# Tuning a nanobody against Nephila pilipes BLOC-1 subunit 6

The starting design is a nanobody (VHH) of 122 residues, modelled against biogenesis of lysosome-related organelles complex 1 subunit 6 from Nephila pilipes. Every structure and binding effect here is a computer prediction, not a measurement.

Target sequence: MDSDCSDEDMSSSVNEVSAVLSRIRDFDVSNVDNEIDNLIHFDKCLEISENLDKFIEDINEFNLTNVDYLNKKALILELALKCSKRLNVLNHHELQQHLNHKDHELHLLKERLTAIENKLITAAEIQPINPTPKTNKIKRNKISPLKQQGKKAKLTNQSSPQLLSS

Starting binder: QVQLVESGGGSAQPGGSLRLSCAVSGSGFDVYAAGWFRQAPGKQRELVARIRGNRGRTNYADSVKGRFTISRDNGWNTVYLQSNSLKPEDSAVYYCNVLVIQIDDGDPHLYWGQGTQVTVSS

Co-folded model of the target and the binder:
């Protein structure tokens, strides 16, 4: 972008405009369309979306009425919309993966807490504070130690493969 | 074809103002940019002011910044140069040009007007 009077010859402006018009004409809509269909990573999709938006800003500086350019502009706008829709899908999948991971971590923490609580109960039963015979009985039931002690050995990773940054 | 007709030139006193107009007419093209250039006797033609794109971005020669303003209507039918605080060194033939995109081939082309004389008395 020239900001200075040092460029006295308007032929450089013609060349710059020609380059932008050629970029519009030569833009491979089918290739980008296929690329969007195969995107699986939010960050890459966002990069493509931002590049399309910037290109549309450059195109919008022209009042083009040539039919070929108008048709190409429409296709590029459709790609930008498609890419925005793909971003929403990928964002939802990433949020689901993060939620699943946190649910799994929470589940593991709850199982560890239960095991600690069971050890504390068992320790209190072995060393009663007072040998007085009487008393107190907890109805079992709220922590059913019989089945919980065994299930710790089946620790299973339920979260999907987490985000692989490749 | 592009037709450019400049008007608004003439004589002014130092410190005065003139408003140059460039009427753009014809068919078969879309206008992208316009500029005003000037040429004094014995000197090379120089850019005075330029406006380009739908956002109307402007550039000015250092010698006219703060005194001259380029503008255009929304349809690019007329391009203006409001020339204030005129000095004798502003005396020149002023030329309008436009950069258009031809509708039929989609290629950019430059067109120049015939020029209008601006004379500022010393």
């Amino acid at each position: 972008m020239d900001s200075d009077c040092s460029d006295e010859d308007m032929s450089s402006s013609v060349n710059e405009v020609s380059a932008v018009l050629s970029r519009i004409r030569d833009f491979d809509v089918s290739n980008v369309d296929n690329e969007i269909d195969n995107l699986i990573h939010f960050d890459k999709c966002l990069e493509i979306s931002e590049n399309l938006d910037k290109f549309i800003e450059d195109i919008n500086e022209f009042n083009l009425t040539n039919v070929d350019y108008l048709n190409k502009k429409a296709l590029i706008l459709e790609l930008a919309l498609k890419c925005s829709k793909r971003l929403n899908v990928l964002n939802h999948h990433e949020l689901q993966q993060h939620l699943n991971h946190k649910d799994h971590e929470l589940h593991l923490l709850k199982e560890r807490l239960t095991a600690i609580e069971n050890k504390l109960i068992t320790a209190a039963e072995i060393q009663p504070i007072n040998p007085t015979p009487k008393t107190n009985k907890i109805k079992r039931n709220k922590i059913s130690p019989l089945k919980q002690q065994g299930k710790k050995a089946k620790l299973t990773n339920q979260s999907s493969p987490q985000l692989l940054s490749s | 074809q592009v037709q450019l007709v400049e008007s608004g030139g003439g004589s002014a006193q130092p410190g005065g103002s003139l408003r140059l107009s460039c009427a753009v007419s014809g068919s078969g093209f879309d206008v992208y940019a316009a500029g005003w250039f000037r040429q004094a006797p014995g000197k090379q033609r120089e850019l005075v002011a330029r406006i380009r794109g739908n956002r109307g971005r402007t550039n000015y020669a250092d010698s006219v910044k703060g005194r001259f303003t380029i503008s255009r209507d929304n349809g690019w039918n007329t391009v203006y140069l409001q020339s204030n605080s005129l000095k004798p060194e502003d005396s020149a033939v002023y030329y309008c040009n436009v950069l258009v995109i031809q509708i039929d081939d989609g290629d950019p082309h430059l067109y120049w007007g015939q020029g209008t004389q601006v004379t500022v008395s010393s």

Numbering runs sequentially along each chain, with no antibody scheme. The binder's CDR3 residues L99, I101, P108 and L110 cover a largely hydrophobic patch that includes target M10, V14, V17 and L21. The target's stretch from N60 to N66 meets binder D30 and Y32 in CDR1, N54 and R55 in CDR2, and I101 and I103 in CDR3.

## 1. Positions 32, 50 and 57

With Y to A at position 32, R to F at 50 and R to W at 57, predicted affinity stays put. Binder A32 still touches target V17 and F62 but loses E61, and the pose shifts. Both CDR2 arginines only graze the target, and their aromatic replacements find no firm contact either, so nothing is carried forward.

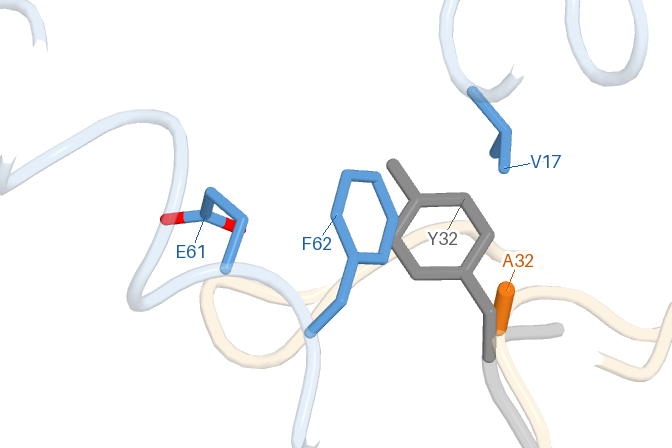
Y to A at position 32 beside target V17, E61 and F62, with the old side chain gray, the new one orange and target residues blue. Each close-up shows one of several predicted models, with close polar atoms joined by dashes; the description keeps to bonds found in a majority of the models.

## 2. Positions 30 and 101

If D to N at position 30 and I to L at 101 are introduced, binding is expected to stay about the same. Binder N30 trades hydrogen bonds with target T65 for one to the N63 backbone. Binder L101 keeps target F62 but loses L21 and L64. New framework contacts around target D7 to D9 may compensate. The starting design stays.

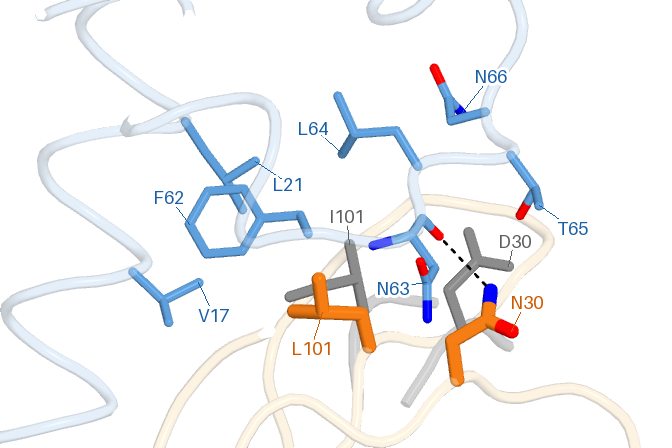
D to N at position 30 and I to L at 101, near target L21, F62, L64 and T65.

## 3. Positions 101 and 104

The variant with I to Q at position 101 and D to Y at 104 is predicted to bind far more weakly. It has no reliable pose to inspect. Binder I101 sits against target L21, F62 and L64, a poor setting for a polar amide, so I suspect that change more than the one at the peripheral D104.

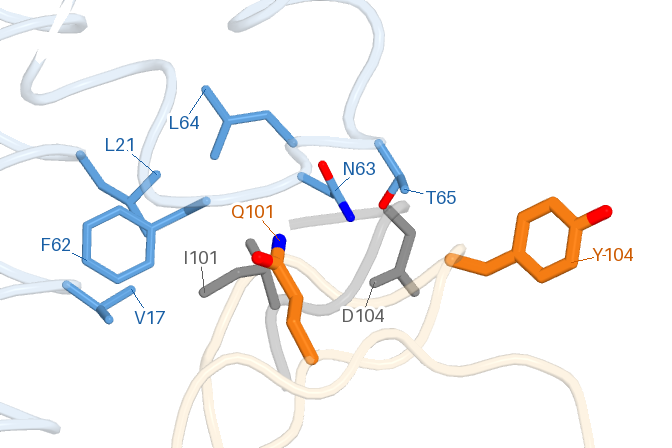
I to Q at position 101 and D to Y at 104, with target L21, F62 and L64.

## 4. Positions 33 and 104

For A to G at position 33 and D to E at 104, predicted binding goes up. The direct contacts don't explain it: binder position 33 has no lasting contact, and either acid at 104 only brushes target N66. The pose shifts, and binder N97 now rests on target M10. Both changes carry forward in the best design so far.

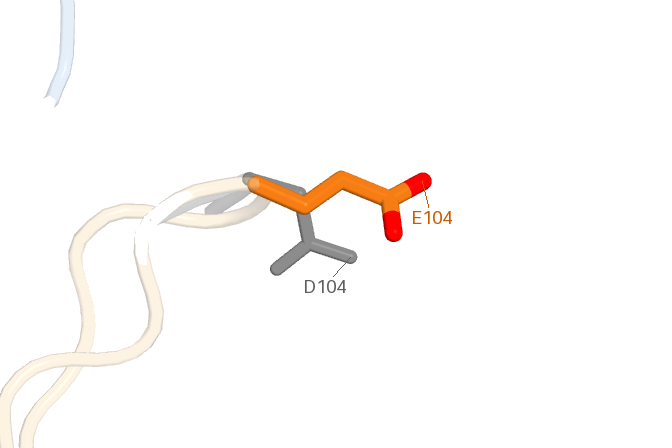
D to E at position 104, with no target residue near enough to draw.

## 5. Positions 103 and 108

Following I to S at position 103 and P to V at 108, the complex shows weaker predicted binding. Binder S103 keeps the backbone hydrogen bond to target N66 but swaps packing on T65 for a hydrogen bond. Binder V108 loses target L21, and binder L99 loses V17. Reduced nonpolar contact is a plausible cause.

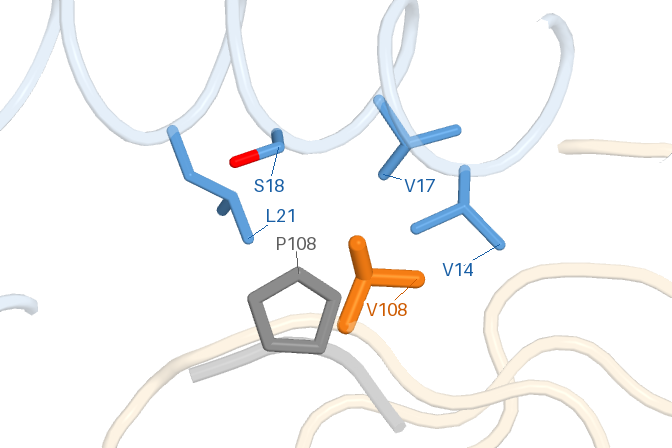
P to V at position 108, beside target V17, S18 and L21.

## 6. Positions 54, 103 and 106

With N to R at position 54, I to R at 103 and G to F at 106, affinity will probably fall sharply. Binder R54 loses the hydrogen bond to target N63, and R103 loses the backbone bond to N66. Binder F106 packs against target N66 and Y69 in place of a backbone bond to Y69. The long arginines may fit poorly, but no single change is isolated.

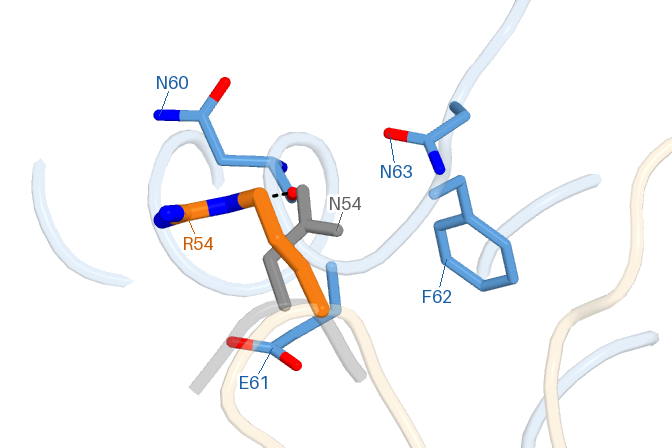
N to R at position 54, beside target N60 to N63.

## 7. Positions 32, 52 and 103

If Y to P at position 32, R to G at 52 and I to L at 103 go in, modelled binding weakens greatly. Glycine removes binder R52's salt bridge to target E16. Binder L103 moves its packing from target T65 to N66, while P32 and R55 both give up packing on E61. Alanine at 32 also loses E61 in a tolerated variant, so that loss alone seems insufficient.

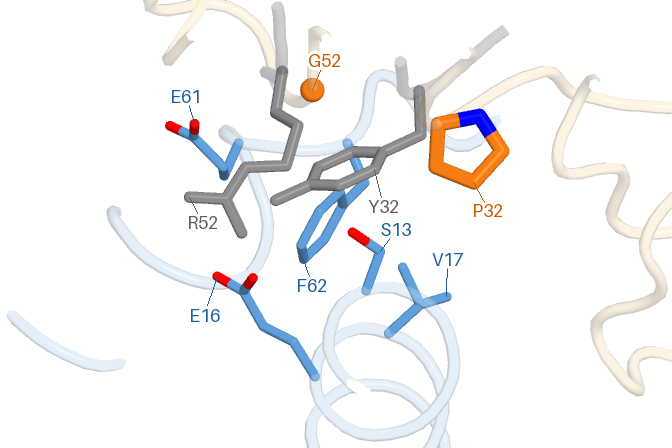
Y to P at position 32 and R to G at 52, with target E16, V17, E61 and F62.

## 8. Positions 99, 101 and 108

The variant with L to P at position 99, I to V at 101 and P to Y at 108 is expected to bind much less strongly. No dependable pose emerges. All three binder positions normally cover the patch around target V17 and L21. Proline may distort the strand, valine shortens the reach, and tyrosine may crowd the interface.

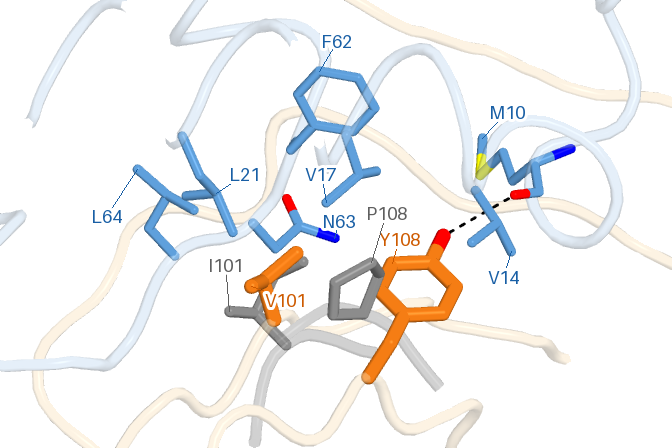
I to V at position 101 and P to Y at 108, near target V14, V17, L21 and F62.

## 9. Positions 32, 50 and 54

For Y to M at position 32, R to H at 50 and N to A at 54, predicted binding drops steeply. The pose is too uncertain to read. In the best design so far, binder R50 hydrogen-bonds to target S13 and the D9 backbone, which histidine may be too short to reach. Alanine also removes N54's amide beside the target's N60 to N63 stretch.

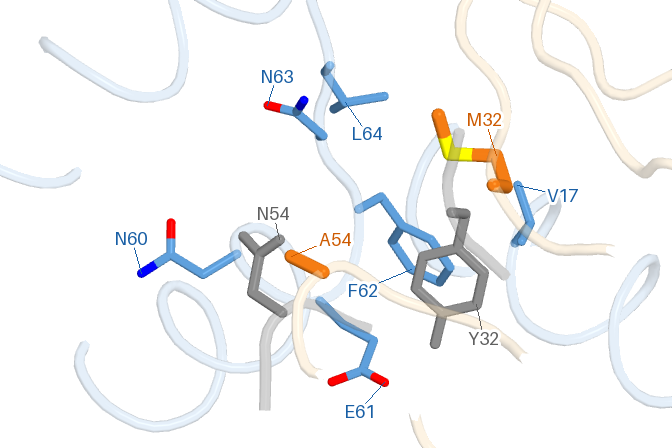
N to A at position 54 and Y to M at 32, with target V17 and N60 to L64.

## 10. Positions 103 and 108

Following I to L at position 103 and P to I at 108, predicted binding is severely impaired, with no trustworthy pose. Binder I103 normally lies on target T65, and P108 on V17, S18 and L21. Both replacements are hydrophobic, so side-chain shape or proline's hold on the loop may matter here.

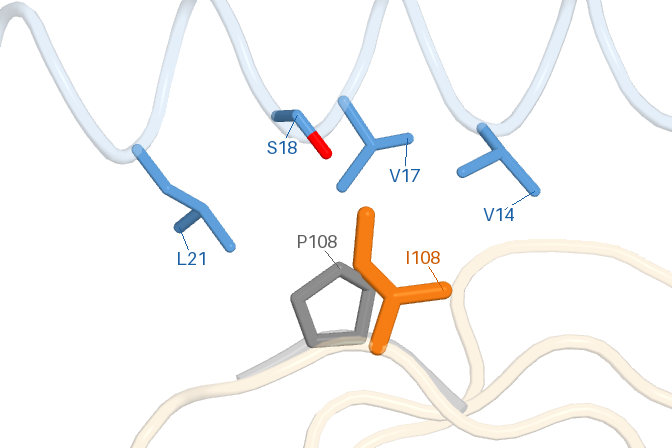
P to I at position 108, beside target V14, V17, S18 and L21.

## 11. Positions 54, 107 and 110

With N to L at position 54, D to E at 107 and L to Q at 110, affinity will probably decrease. Binder L54 keeps its backbone bonds to target E61 but loses those to N60 and N63, as fits the removal of an amide. Binder E107 loses the aspartate's salt bridge to target R25. Binder Q110 touches target M10 and V14, though it is more polar than either.

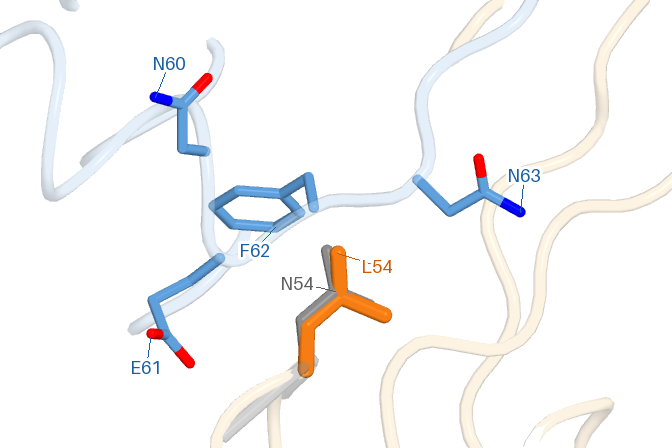
N to L at position 54, beside target N60 to N63.

## 12. Positions 32, 108 and 110

If Y to D at position 32, P to L at 108 and L to N at 110 are introduced, binding is predicted to weaken a great deal. Binder D32 puts a charge against nonpolar target V17 and F62, probably at a cost. Binder L108 keeps proline's partners, but N110 lets go of target M10. The salt bridge from binder R52 to target E16 also disappears.

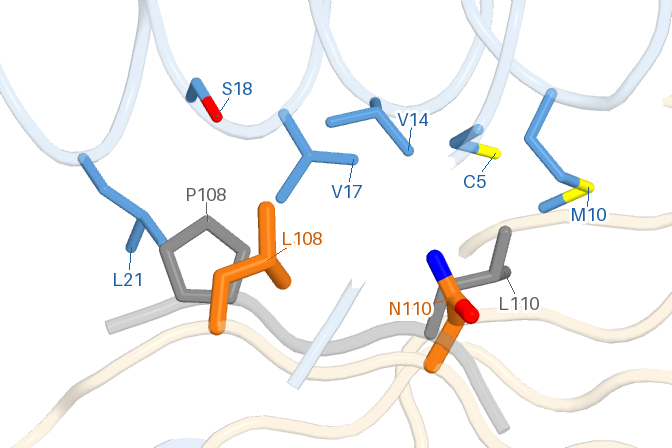
P to L at position 108 and L to N at 110, with target M10, V14, V17 and L21.

## 13. Positions 105, 106 and 109

The variant with D to N at position 105, G to L at 106 and H to S at 109 is predicted to bind more strongly. Binder L106 packs against target N66 and Y69, replacing glycine's backbone bond to Y69, while N105 and S109 make no lasting contact. Binder I101 gains target V17, L110 gains V14, and E104 gains a backbone bond to N66, although contacts with N63 are lost.

Leucine may help, but phenylalanine reaches the same partners in the much poorer variant 6, so that packing guarantees nothing. All three changes join the best design so far.

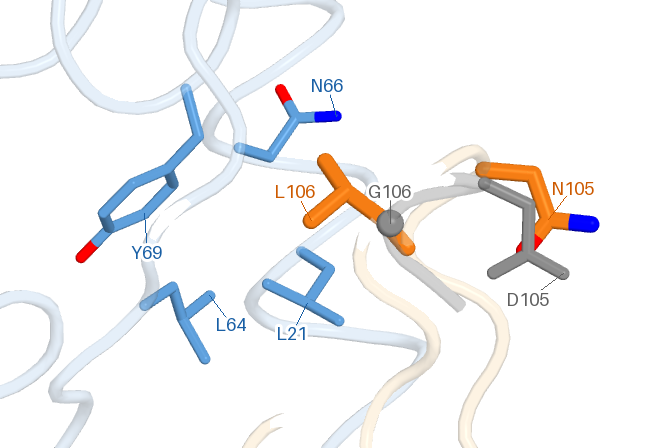
G to L at position 106 and D to N at 105, near target N66 and Y69.

## 14. Positions 30, 97 and 99

For D to V at position 30, N to D at 97 and L to F at 99, expected binding goes far down. There is no credible pose. Valine cannot make side-chain hydrogen bonds where binder D30 meets target T65. Binder D97 adds charge near target M10, and F99 may be too bulky against S13 and V14.

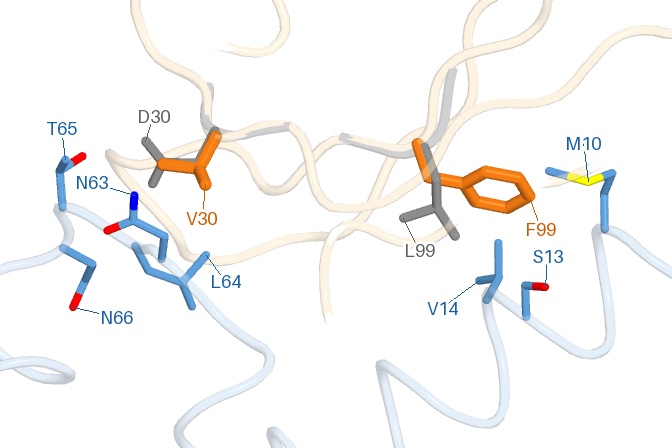
D to V at position 30 and L to F at 99, laid onto the earlier design's pose, with target S13, V14, L64 and T65.

## 15. Positions 108 and 110

Following P to L at position 108 and L to I at 110, the complex shows reduced predicted binding. Both binder residues keep their partners, and L108 adds target S18. The losses are elsewhere: binder L99 leaves target V14, I101 leaves V17, and L106 leaves Y69. That suggests the changes disturb how CDR3 sits as a whole.

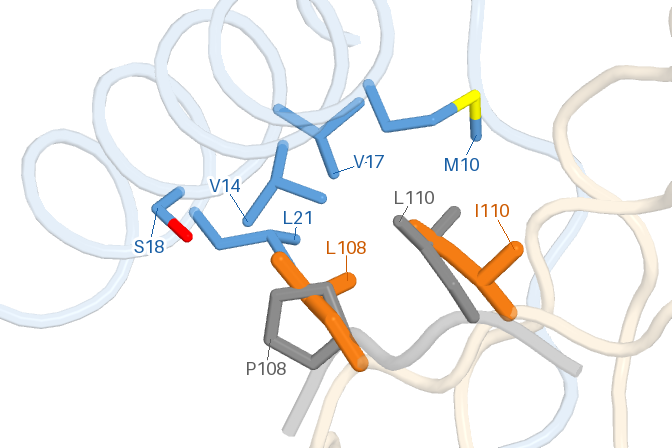
P to L at position 108 and L to I at 110, over target M10, V14, V17 and S18.

## What this target wants

Variant 13 is the overall best, predicted to bind far better than the start, with moderate confidence in its interface. It combines the changes from variants 4 and 13.

Final binder: QVQLVESGGGSAQPGGSLRLSCAVSGSGFDVYGAGWFRQAPGKQRELVARIRGNRGRTNYADSVKGRFTISRDNGWNTVYLQSNSLKPEDSAVYYCNVLVIQIENLDPSLYWGQGTQVTVSS

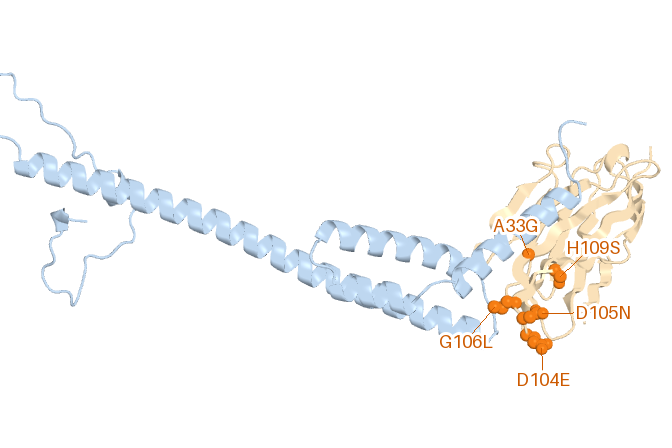
The final complex, with the target pale blue, the binder pale orange and side chains that differ from the start as orange spheres.

The predictions favor nonpolar cover for target M10, V14, V17, L21, F62 and L64, supplied by binder L99, I101, P108 and L110, with Y32 alongside. Shape seems to count, since every variant replacing P108 or I103 fares worse, even with hydrophobic substitutes.

Around that core, they favor hydrogen-bonding side chains at binder 30 and 54 for the target's N60 to T65 stretch, and arginines at 55 and 57 for target E61. Binder R50 reaches target D9 and S13, although a variant lacking both R50 and R57 holds level early on.

The predicted gains come from changes at binder 33, 104 to 106 and 109, which spare the core and add leucine against target N66 and Y69. Since every variant combines changes, individual credit remains an inference. On that basis, the predictions argue against polar or charged side chains on the hydrophobic patch, large size changes at binder 99, and losing the amide at 54 or the proline at 108.